# Reading an Antibody Interface One Mutation at a Time: N-acetyltransferase

The target was an N-acetyltransferase from the Bacteroidota/Chlorobiota group, possibly one domain of it: MADYPIRNNPEKKRFELSLDGRIAFVDYILLPTRIIYTHTDVPPALEGRGVGSALARHVLDFAREQGLSVQPLCPFIASYMRRHREEYEDLLAPGFRI

The starting antibody, with its heavy and light variable chains each numbered sequentially from the first residue: VH: QVQLVQSGAEVKKPGESVKVSCKASGYFFNIFKNHWVRQAPGQGLEWMGWIYASKGKTQYNEKFKGRVTITADKSTSTAYMELSSLRSEDTAVYYCARPVLGLAYWGQGTTVTVSS VL: DIQMTQSPSSLSASVGDRVTITCKASQNINTYLAWYQQKPGKAPKLLISSFISNYSGVPSRFSGSGSGTDFTLTISSLQPEDFATYFCQQSYSDPRTFGQGTKVEIK

Backbone model:
Amino acid sequence: MADYPIRNNPEKKRFELSLDGRIAFVDYILLPTRIIYTHTDVPPALEGRGVGSALARHVLDFAREQGLSVQPLCPFIASYMRRHREEYEDLLAPGFRI
Amino acid sequence: QVQLVQSGAEVKKPGESVKVSCKASGYFFNIFKNHWVRQAPGQGLEWMGWIYASKGKTQYNEKFKGRVTITADKSTSTAYMELSSLRSEDTAVYYCARPVLGLAYWGQGTTVTVSS
Amino acid sequence: DIQMTQSPSSLSASVGDRVTITCKASQNINTYLAWYQQKPGKAPKLLISSFISNYSGVPSRFSGSGSGTDFTLTISSLQPEDFATYFCQQSYSDPRTFGQGTKVEIK
Repeated sequence: MADYPIRNNPEKKRFELSLDGRIAFVDYILLPTRIIYTHTDVPPALEGRGVGSALARHVLDFAREQGLSVQPLCPFIASYMRRHREEYEDLLAPGFRI
Repeated sequence: QVQLVQSGAEVKKPGESVKVSCKASGYFFNIFKNHWVRQAPGQGLEWMGWIYASKGKTQYNEKFKGRVTITADKSTSTAYMELSSLRSEDTAVYYCARPVLGLAYWGQGTTVTVSS
Repeated sequence: DIQMTQSPSSLSASVGDRVTITCKASQNINTYLAWYQQKPGKAPKLLISSFISNYSGVPSRFSGSGSGTDFTLTISSLQPEDFATYFCQQSYSDPRTFGQGTKVEIK
């Protein structure tokens, strides 16, 4: 699977994947021990190239690496967690289900 | 509140092993990595590795060439770091730490002295 | 491995001075950088994470800036309790690595 470079944009509070002059992203709200993923946008021109999955993996791995629980308000991230439950369900913030 | 309490100071001879414990106070020990960092006298900080107790996964700094083993007991919320084949340059303070956007919670440190 | 190089290795300053410490990564680490303060005989204390600007219990005189490879910790008006050693640390990839430290001493 191709590893796209993904960067954090703290000014815009989102993770970004730039490809072919387009930007796919996942918006977040950062709390002291929790990160909320609020919105995912994958431009139509980048669809079908694994960009959304790469973003989802990255933001969930980031949360694990940085010691944060996850609140997946974004349906795309929630769905990704459900499809990969064994890997990511342990990240869910207390009181949330996927 | 997350709190990390480490075992007491150790004096060892070269060639021996040391095992340092780190007891976490907290409900969610298994949902974050437990890191180990050491500091030789007058020196900087050196990352040794981590354990992710939920999955039993570990990562080690290759500098230690397989001499470090990190384990966890989820039932007691305790991580352990064992360093084998000790050398005098392993004399250091050994810390456990938990990340929250950087290593936010640290144990008090365990001094290990290796002398002939 | 990603090397982190701090500059300067040490400095002498007076209370009230503006202090700037830099940290350079050997490769792009985006914003995955944290700063620690350490006083003798104590564990390091996390001051700044590039993801959070208002850590509880950290005085507002401490600020961090930078992304990519070049990062700066600034103490806007040095206080007596700020004489310590400061470390940067990258969390972009394993092995995690620290800068060699910058000792801030009273002039």

The structures were computed, and so was every verdict on binding; nothing here was measured.

## 1. Heavy G102E

The first mutation replaced heavy G102, in CDR-H3, with glutamate. Glycine has no side chain, and G102 made only slight contact with the target's Q66.

On this prediction, G102E would make binding much weaker, so the parent sequence stayed as it was. The model did not settle on a reliable position for E102, so no new contact can be read. Glutamate's added bulk and negative charge may have been hard to fit where glycine had been, but that is only an inference.

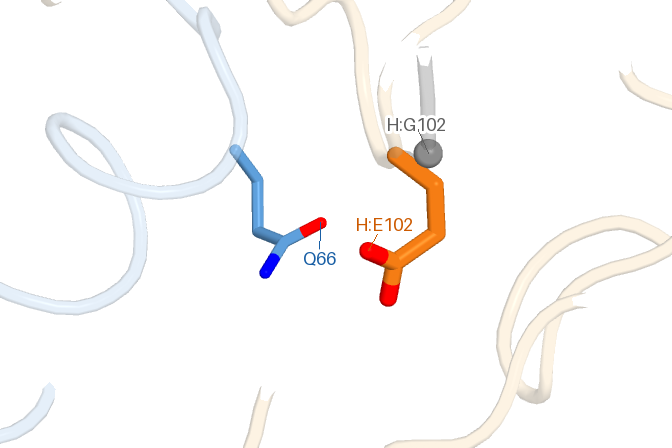
Close-up of heavy G102E near the target's Q66, with the old side chain in gray, the new one in orange and the target in blue. Dashes in these pictures mark polar contacts in a single prediction; only those that persist from model to model count as bonds in the text.

## 2. Heavy L101Y

Heavy L101, also in CDR-H3, packed against the target's L30, Q66 and L68. Its backbone also hydrogen-bonded with the backbone of Q66. This candidate put tyrosine there.

The prediction for L101Y was a worse binder, and the parent sequence was kept. Y101 had no dependable modelled position, so its contacts cannot explain the result. Tyrosine is larger than leucine and carries a polar hydroxyl, either of which may have suited this largely greasy spot poorly.

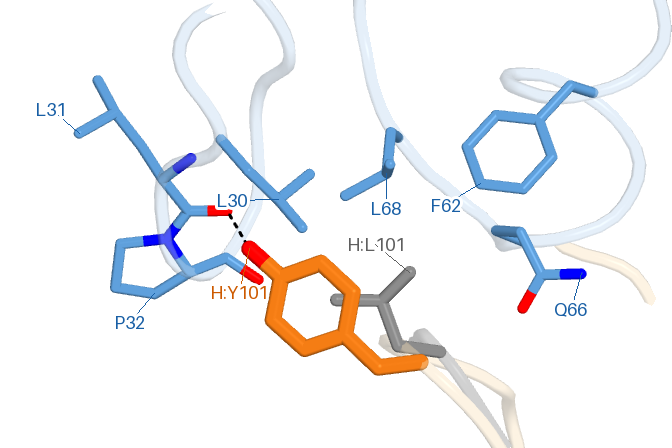
Close-up of heavy L101Y, with the target's L30, L31, P32, F62, Q66 and L68.

## 3. Heavy L101R

The same leucine was next changed to arginine, which is long and positively charged. The starting contacts were those just described: L30, Q66 and L68, plus the backbone pairing with Q66.

L101R made predicted binding weaker, and the parent sequence again stood. R101 lay against the target's L30, P32 and L68 and kept the backbone hydrogen bond with Q66, but its side chain no longer packed on Q66. The likely problem was a charge placed among mostly hydrophobic neighbors.

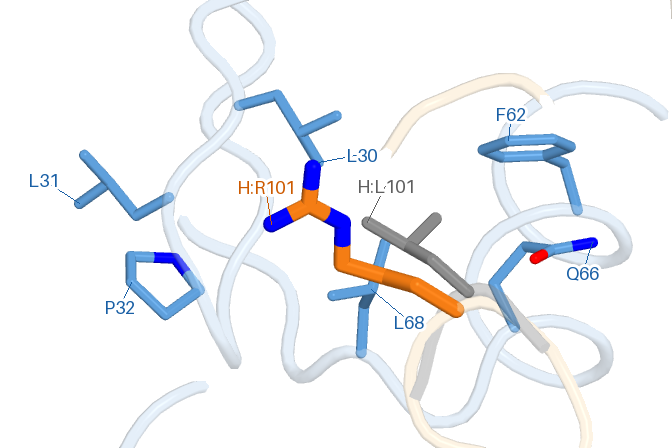
Close-up of heavy L101R, with the target's L30, L31, P32, F62, Q66 and L68.

## 4. Light F51A

Light F51, in CDR-L2, rested its aromatic ring on the target's N8 and F62. Alanine cut that side chain down to a single methyl group.

Under F51A, the interface with the target was predicted to become weaker, and the mutation was not carried forward. A51 held no lasting contact with the target. Nearby, light I52 gained packing on P10, while light T31 lost its hydrogen bond to N8. Alanine was probably too small to replace the surface that phenylalanine had covered.

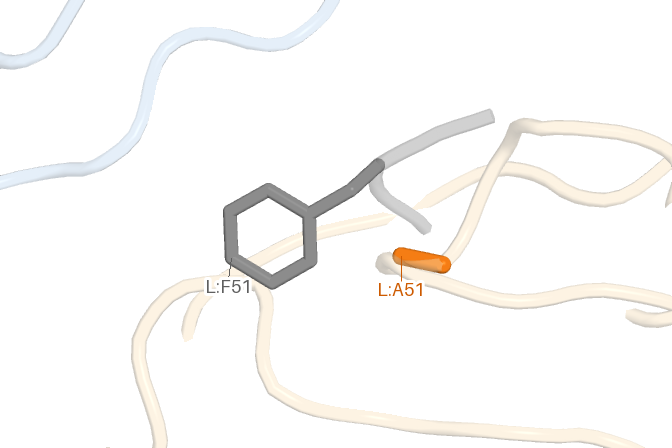
Close-up of light F51A, with the old binder laid onto the new pose and no target residue close enough to be drawn.

## 5. Heavy K33L

Heavy K33, in CDR-H1, formed a salt bridge with the target's E65. Leucine has no charge, so this mutation gave up that ionic pairing.

The predicted change in binding for K33L was an increase, and the mutation joined the parent sequence. L33 made only light contact with the target's R64 and E65. The listed contacts do not explain the gain, since a salt bridge was lost and little visible replaced it. It is a useful reminder that a salt bridge is not always worth its place.

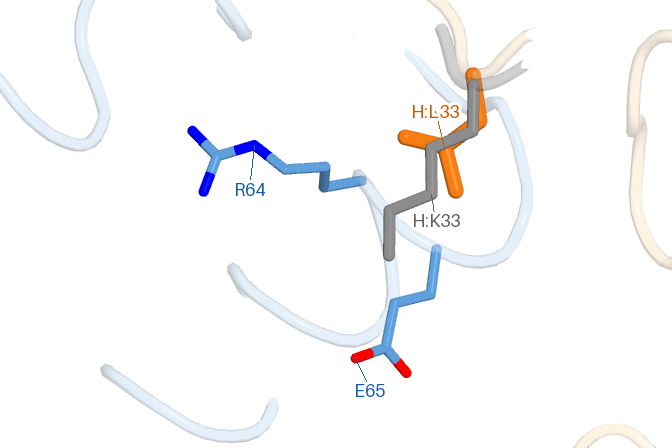
Close-up of heavy K33L, with the target's R64 and E65.

## 6. Light N30D

Light N30, in CDR-L1, packed on the target's R7 and N8, and its side chain hydrogen-bonded to the backbone of N8. Aspartate is nearly the same size as asparagine but negatively charged.

Predicted binding by the N30D variant surpassed that of the parent sequence, so D30 was carried forward. It still packed on R7 and kept the hydrogen bond to the N8 backbone, though packing on N8 was no longer seen. The likely benefit was a negative charge beside the positively charged R7.

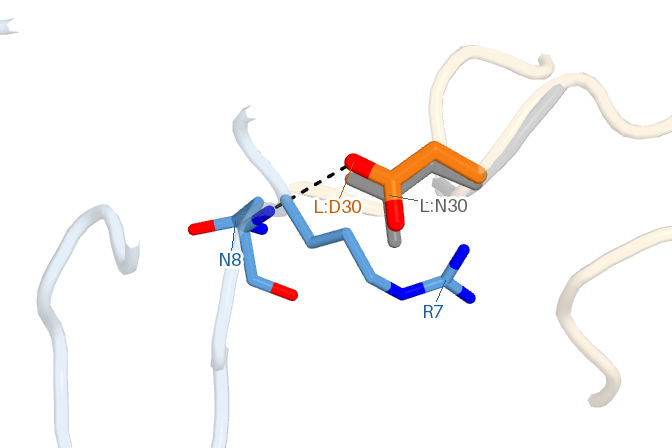
Close-up of light N30D, with the target's R7 and N8.

## 7. Heavy P99A

Heavy P99, in CDR-H3, packed on the target's Q66, on the same helix as E65. The mutation exchanged its ring for alanine's methyl group.

On this prediction, P99A would make binding weaker, and the parent sequence kept its proline. A99 made only glancing contact with Q66 and G67. The smaller side chain probably covered less of the target.

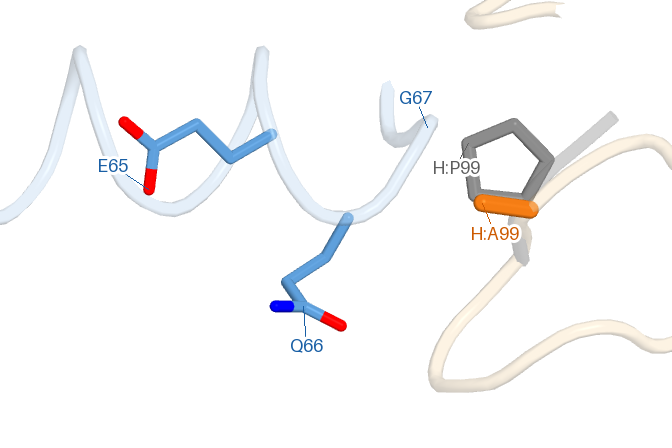
Close-up of heavy P99A, with the target's E65, Q66 and G67.

## 8. Heavy I31H with light Y32Q

Two mutations came together here. Heavy I31, in CDR-H1, packed on the target's D90, and light Y32, in CDR-L1, packed on F62. Histidine and glutamine, both more polar, took their places.

The prediction for the pair was a better binder, and both entered the parent sequence. H31 still packed on D90 and added a hydrogen bond to its backbone, while Q32 kept its packing on F62. Heavy V100 also came to rest on T33. The new hydrogen bond may have helped, but the candidate cannot show how much either mutation contributed.

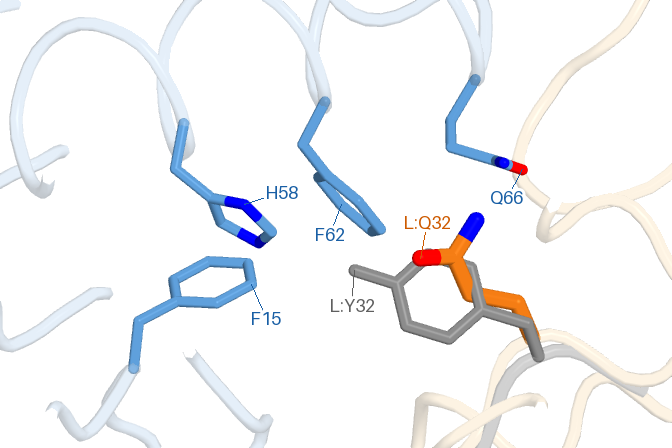
Close-up of light Y32Q, with the target's F15, H58, F62 and Q66.

## 9. Light R96K

Light R96, in CDR-L3, was now only loosely in touch with the target's E65. Lysine kept the positive charge on a different side chain.

R96K made predicted binding no different, and the parent sequence was left unchanged. K96 did form a salt bridge with E65. However, light D94, itself negative, moved close to E65, and heavy Y52 lost its hydrogen bond to R64. These changes may have offset the new pairing.

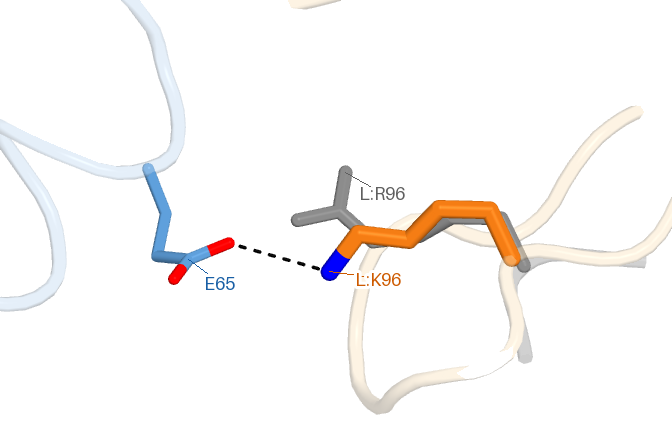
Close-up of light R96K, with the target's E65.

## 10. Heavy V100Y with light D30L

This candidate changed heavy V100, which packed on the target's T33, to tyrosine. It also changed light D30, which packed on R7 and hydrogen-bonded to the backbone of N8, to leucine.

Under V100Y and D30L together, the interface with the target was predicted to become much weaker, and neither mutation was kept. Y100 packed on P32 and L68 and hydrogen-bonded to the P32 backbone, but L30 of the light chain only grazed I6 and R7. Elsewhere, heavy P99 reached E65, the backbone of heavy G102 bonded to Q66, and light R96 paired with E65. Against that, heavy K55 lost its salt bridge with D90, heavy R98 its bond to the G67 backbone, and light T31 its bond to N8. Losing the aspartate's charge beside R7 may have hurt, but the two mutations were not separated.

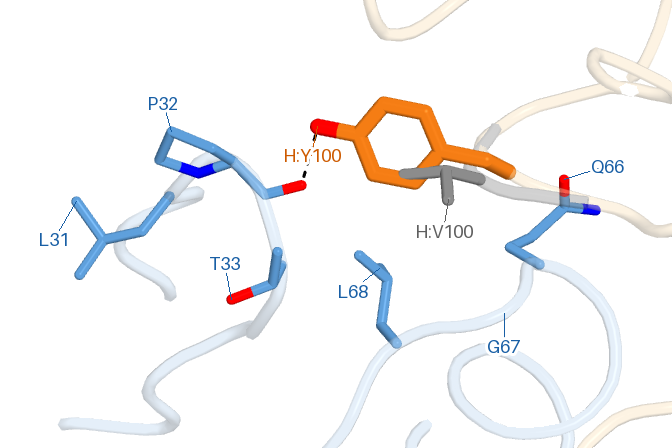
Close-up of heavy V100Y, with the target's L31, P32, T33, Q66, G67 and L68.

## 11. Light F51Y

In the current parent sequence, light F51 packed on the target's N8, F15, Y28, L30 and F62, and its backbone hydrogen-bonded to N8. Tyrosine kept the aromatic ring and added a hydroxyl.

The predicted change in binding for F51Y was a large decrease, so phenylalanine remained. Y51 hydrogen-bonded to N8 and packed on N8, L30 and F62, but lost F15 and Y28. Light I52 also came off L30, and heavy K55 lost its salt bridge with D90. A polar hydroxyl was probably a poor match for this mostly hydrophobic pocket.

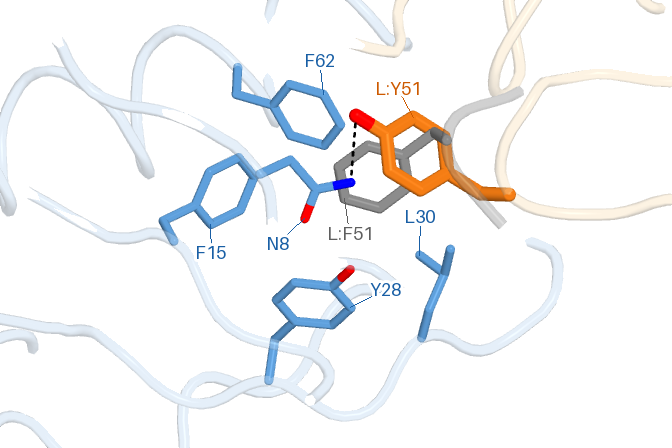
Close-up of light F51Y, with the target's N8, F15, Y28, L30 and F62.

## 12. Heavy H31R with heavy V100Y

Heavy H31 packed on the target's D90 and hydrogen-bonded to its backbone; heavy V100 packed on T33. Arginine and tyrosine replaced them together.

Predicted binding by the H31R and V100Y variant trailed far behind that of the parent sequence, which was retained. R31 kept the bond to the D90 backbone but not the packing. Y100 again packed on P32 and L68 and bonded to the P32 backbone. The side gains at P99, G102 and light R96 seen in candidate 10 returned, as did the losses at K55 and R98, and heavy L101 came away from F62. The blame cannot be divided between the two mutations.

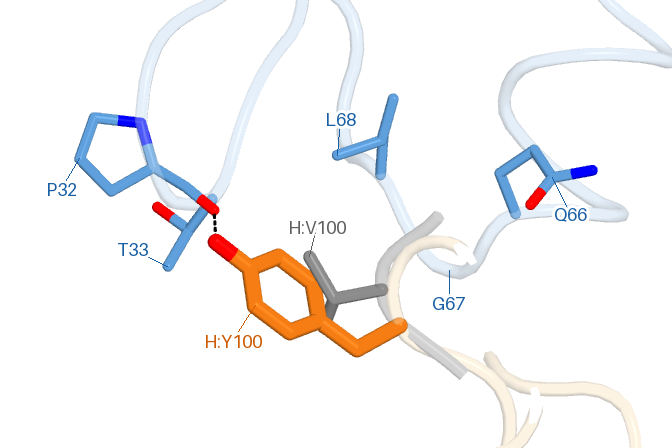
Close-up of heavy V100Y, with the target's P32, T33, Q66, G67 and L68.

## 13. Light D30A

Here light D30 was changed alone. It packed on the target's R7 and hydrogen-bonded to the backbone of N8; alanine offered neither a charge nor a polar group.

On this prediction, D30A would make binding much weaker, and aspartate stayed. A30 kept no stable contact with the target. Heavy K55 lost its salt bridge with D90, light Q32 its packing on F62, and light F51 its packing on F15. Loss of the negative charge near R7 was a likely part of the cause.

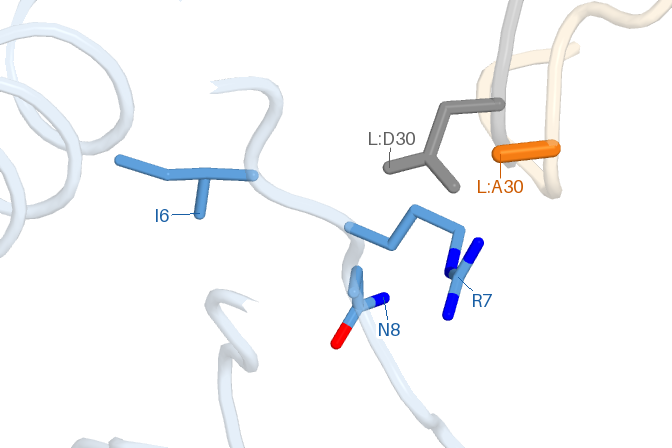
Close-up of light D30A, with the target's I6, R7 and N8.

## 14. Light T31Q

Light T31, in CDR-L1, hydrogen-bonded to the target's N8 and packed on P10. Glutamine is also polar, but longer.

The prediction for T31Q was a far worse binder, and the parent sequence was unchanged. Q31 still packed on P10 but lost the bond to N8. Light N28 gained packing and a hydrogen bond at R7, and light D30 a salt bridge with it. Meanwhile heavy R98 lost its bond to the G67 backbone, heavy L101 left F62, and light F51 left F15. The larger side chain may have disturbed a close fit.

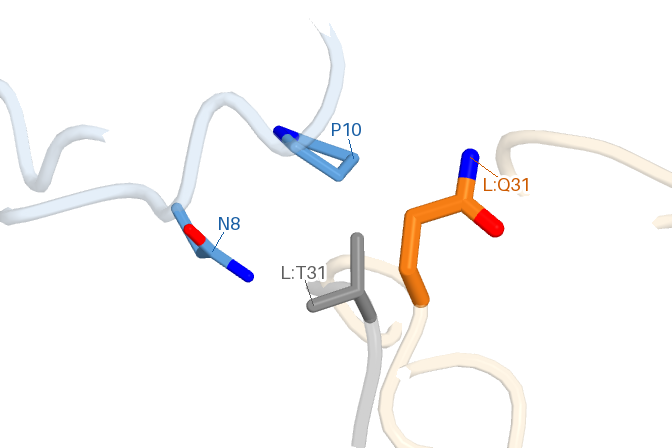
Close-up of light T31Q, with the target's N8 and P10.

## 15. Light F51L

Light F51 still packed on the target's N8, F15, Y28, L30 and F62, with its backbone bonded to N8. Leucine stayed hydrophobic but gave up the aromatic ring.

F51L made predicted binding weaker, and it was set aside. L51 packed only on F62, its backbone bond to N8 was gone, and heavy V100 lost T33. Leucine, being smaller, probably filled the pocket less completely.

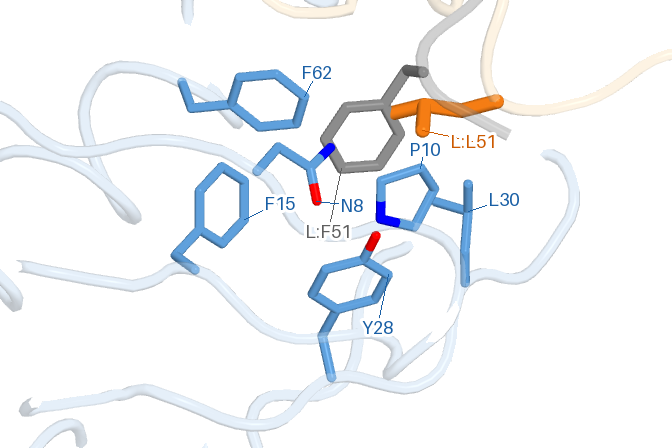
Close-up of light F51L, with the target's N8, P10, F15, Y28, L30 and F62.

## 16. Heavy H31K

Heavy H31 was replaced on its own, this time by lysine. The histidine had packed on the target's D90 and hydrogen-bonded to its backbone.

Under H31K, the interface with the target was predicted to become neither stronger nor weaker, so the parent sequence kept histidine. K31 touched D90 and L92 only lightly, and heavy K55 lost its salt bridge with D90. Lysine's positive charge near the negative D90 may have compensated for those losses.

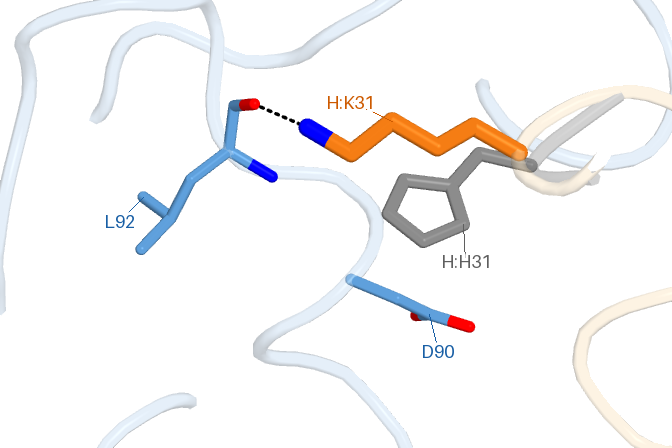
Close-up of heavy H31K, with the target's D90 and L92.

## The final design

The best candidate overall carried four mutations, heavy I31H and K33L and light N30D and Y32Q, and was predicted to bind far better than the starting antibody: VH: QVQLVQSGAEVKKPGESVKVSCKASGYFFNHFLNHWVRQAPGQGLEWMGWIYASKGKTQYNEKFKGRVTITADKSTSTAYMELSSLRSEDTAVYYCARPVLGLAYWGQGTTVTVSS VL: DIQMTQSPSSLSASVGDRVTITCKASQNIDTQLAWYQQKPGKAPKLLISSFISNYSGVPSRFSGSGSGTDFTLTISSLQPEDFATYFCQQSYSDPRTFGQGTKVEIK

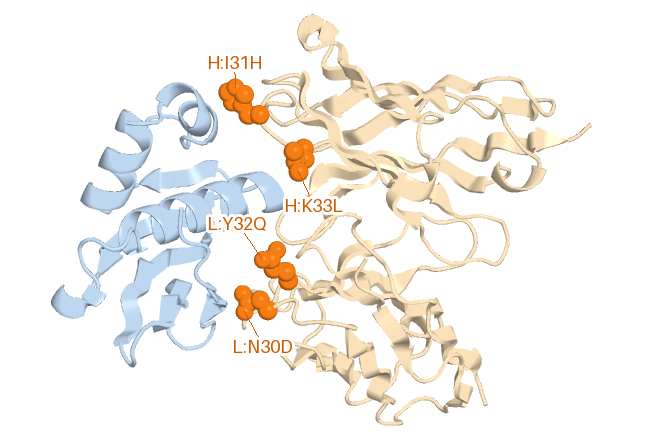
The whole final complex, with the target in pale blue, the binder in pale orange and the side chains that differ from the start as orange spheres.

## What this target wanted from a binder

The predictions favored a large, purely hydrophobic aromatic at light position 51, facing the target's N8, F15, Y28, L30 and F62. Alanine, leucine and tyrosine all fell short there. Heavy position 101 favored leucine against L30, F62, Q66 and L68; tyrosine and arginine both lost ground.

Light position 30 favored a small, negatively charged side chain beside R7. Aspartate improved on asparagine, and alanine was much worse. Light T31, bonded to N8, did not tolerate the longer glutamine, and heavy P99 was preferred to alanine against Q66.

Some positions were less clear. Leucine beat lysine at heavy 33 for reasons the contacts did not show. Histidine and lysine scored alike at heavy 31, as did arginine and lysine at light 96. The gain from I31H and Y32Q was shared, and V100Y fared badly only in company, so it deserves caution rather than a verdict.

The predictions advised against adding charge at heavy 101 or 102, shrinking or adding polarity to light F51, and removing the negative charge at light 30. They also warned against judging a mutation by its new contacts alone: several candidates gained hydrogen bonds or salt bridges and were still predicted to bind worse.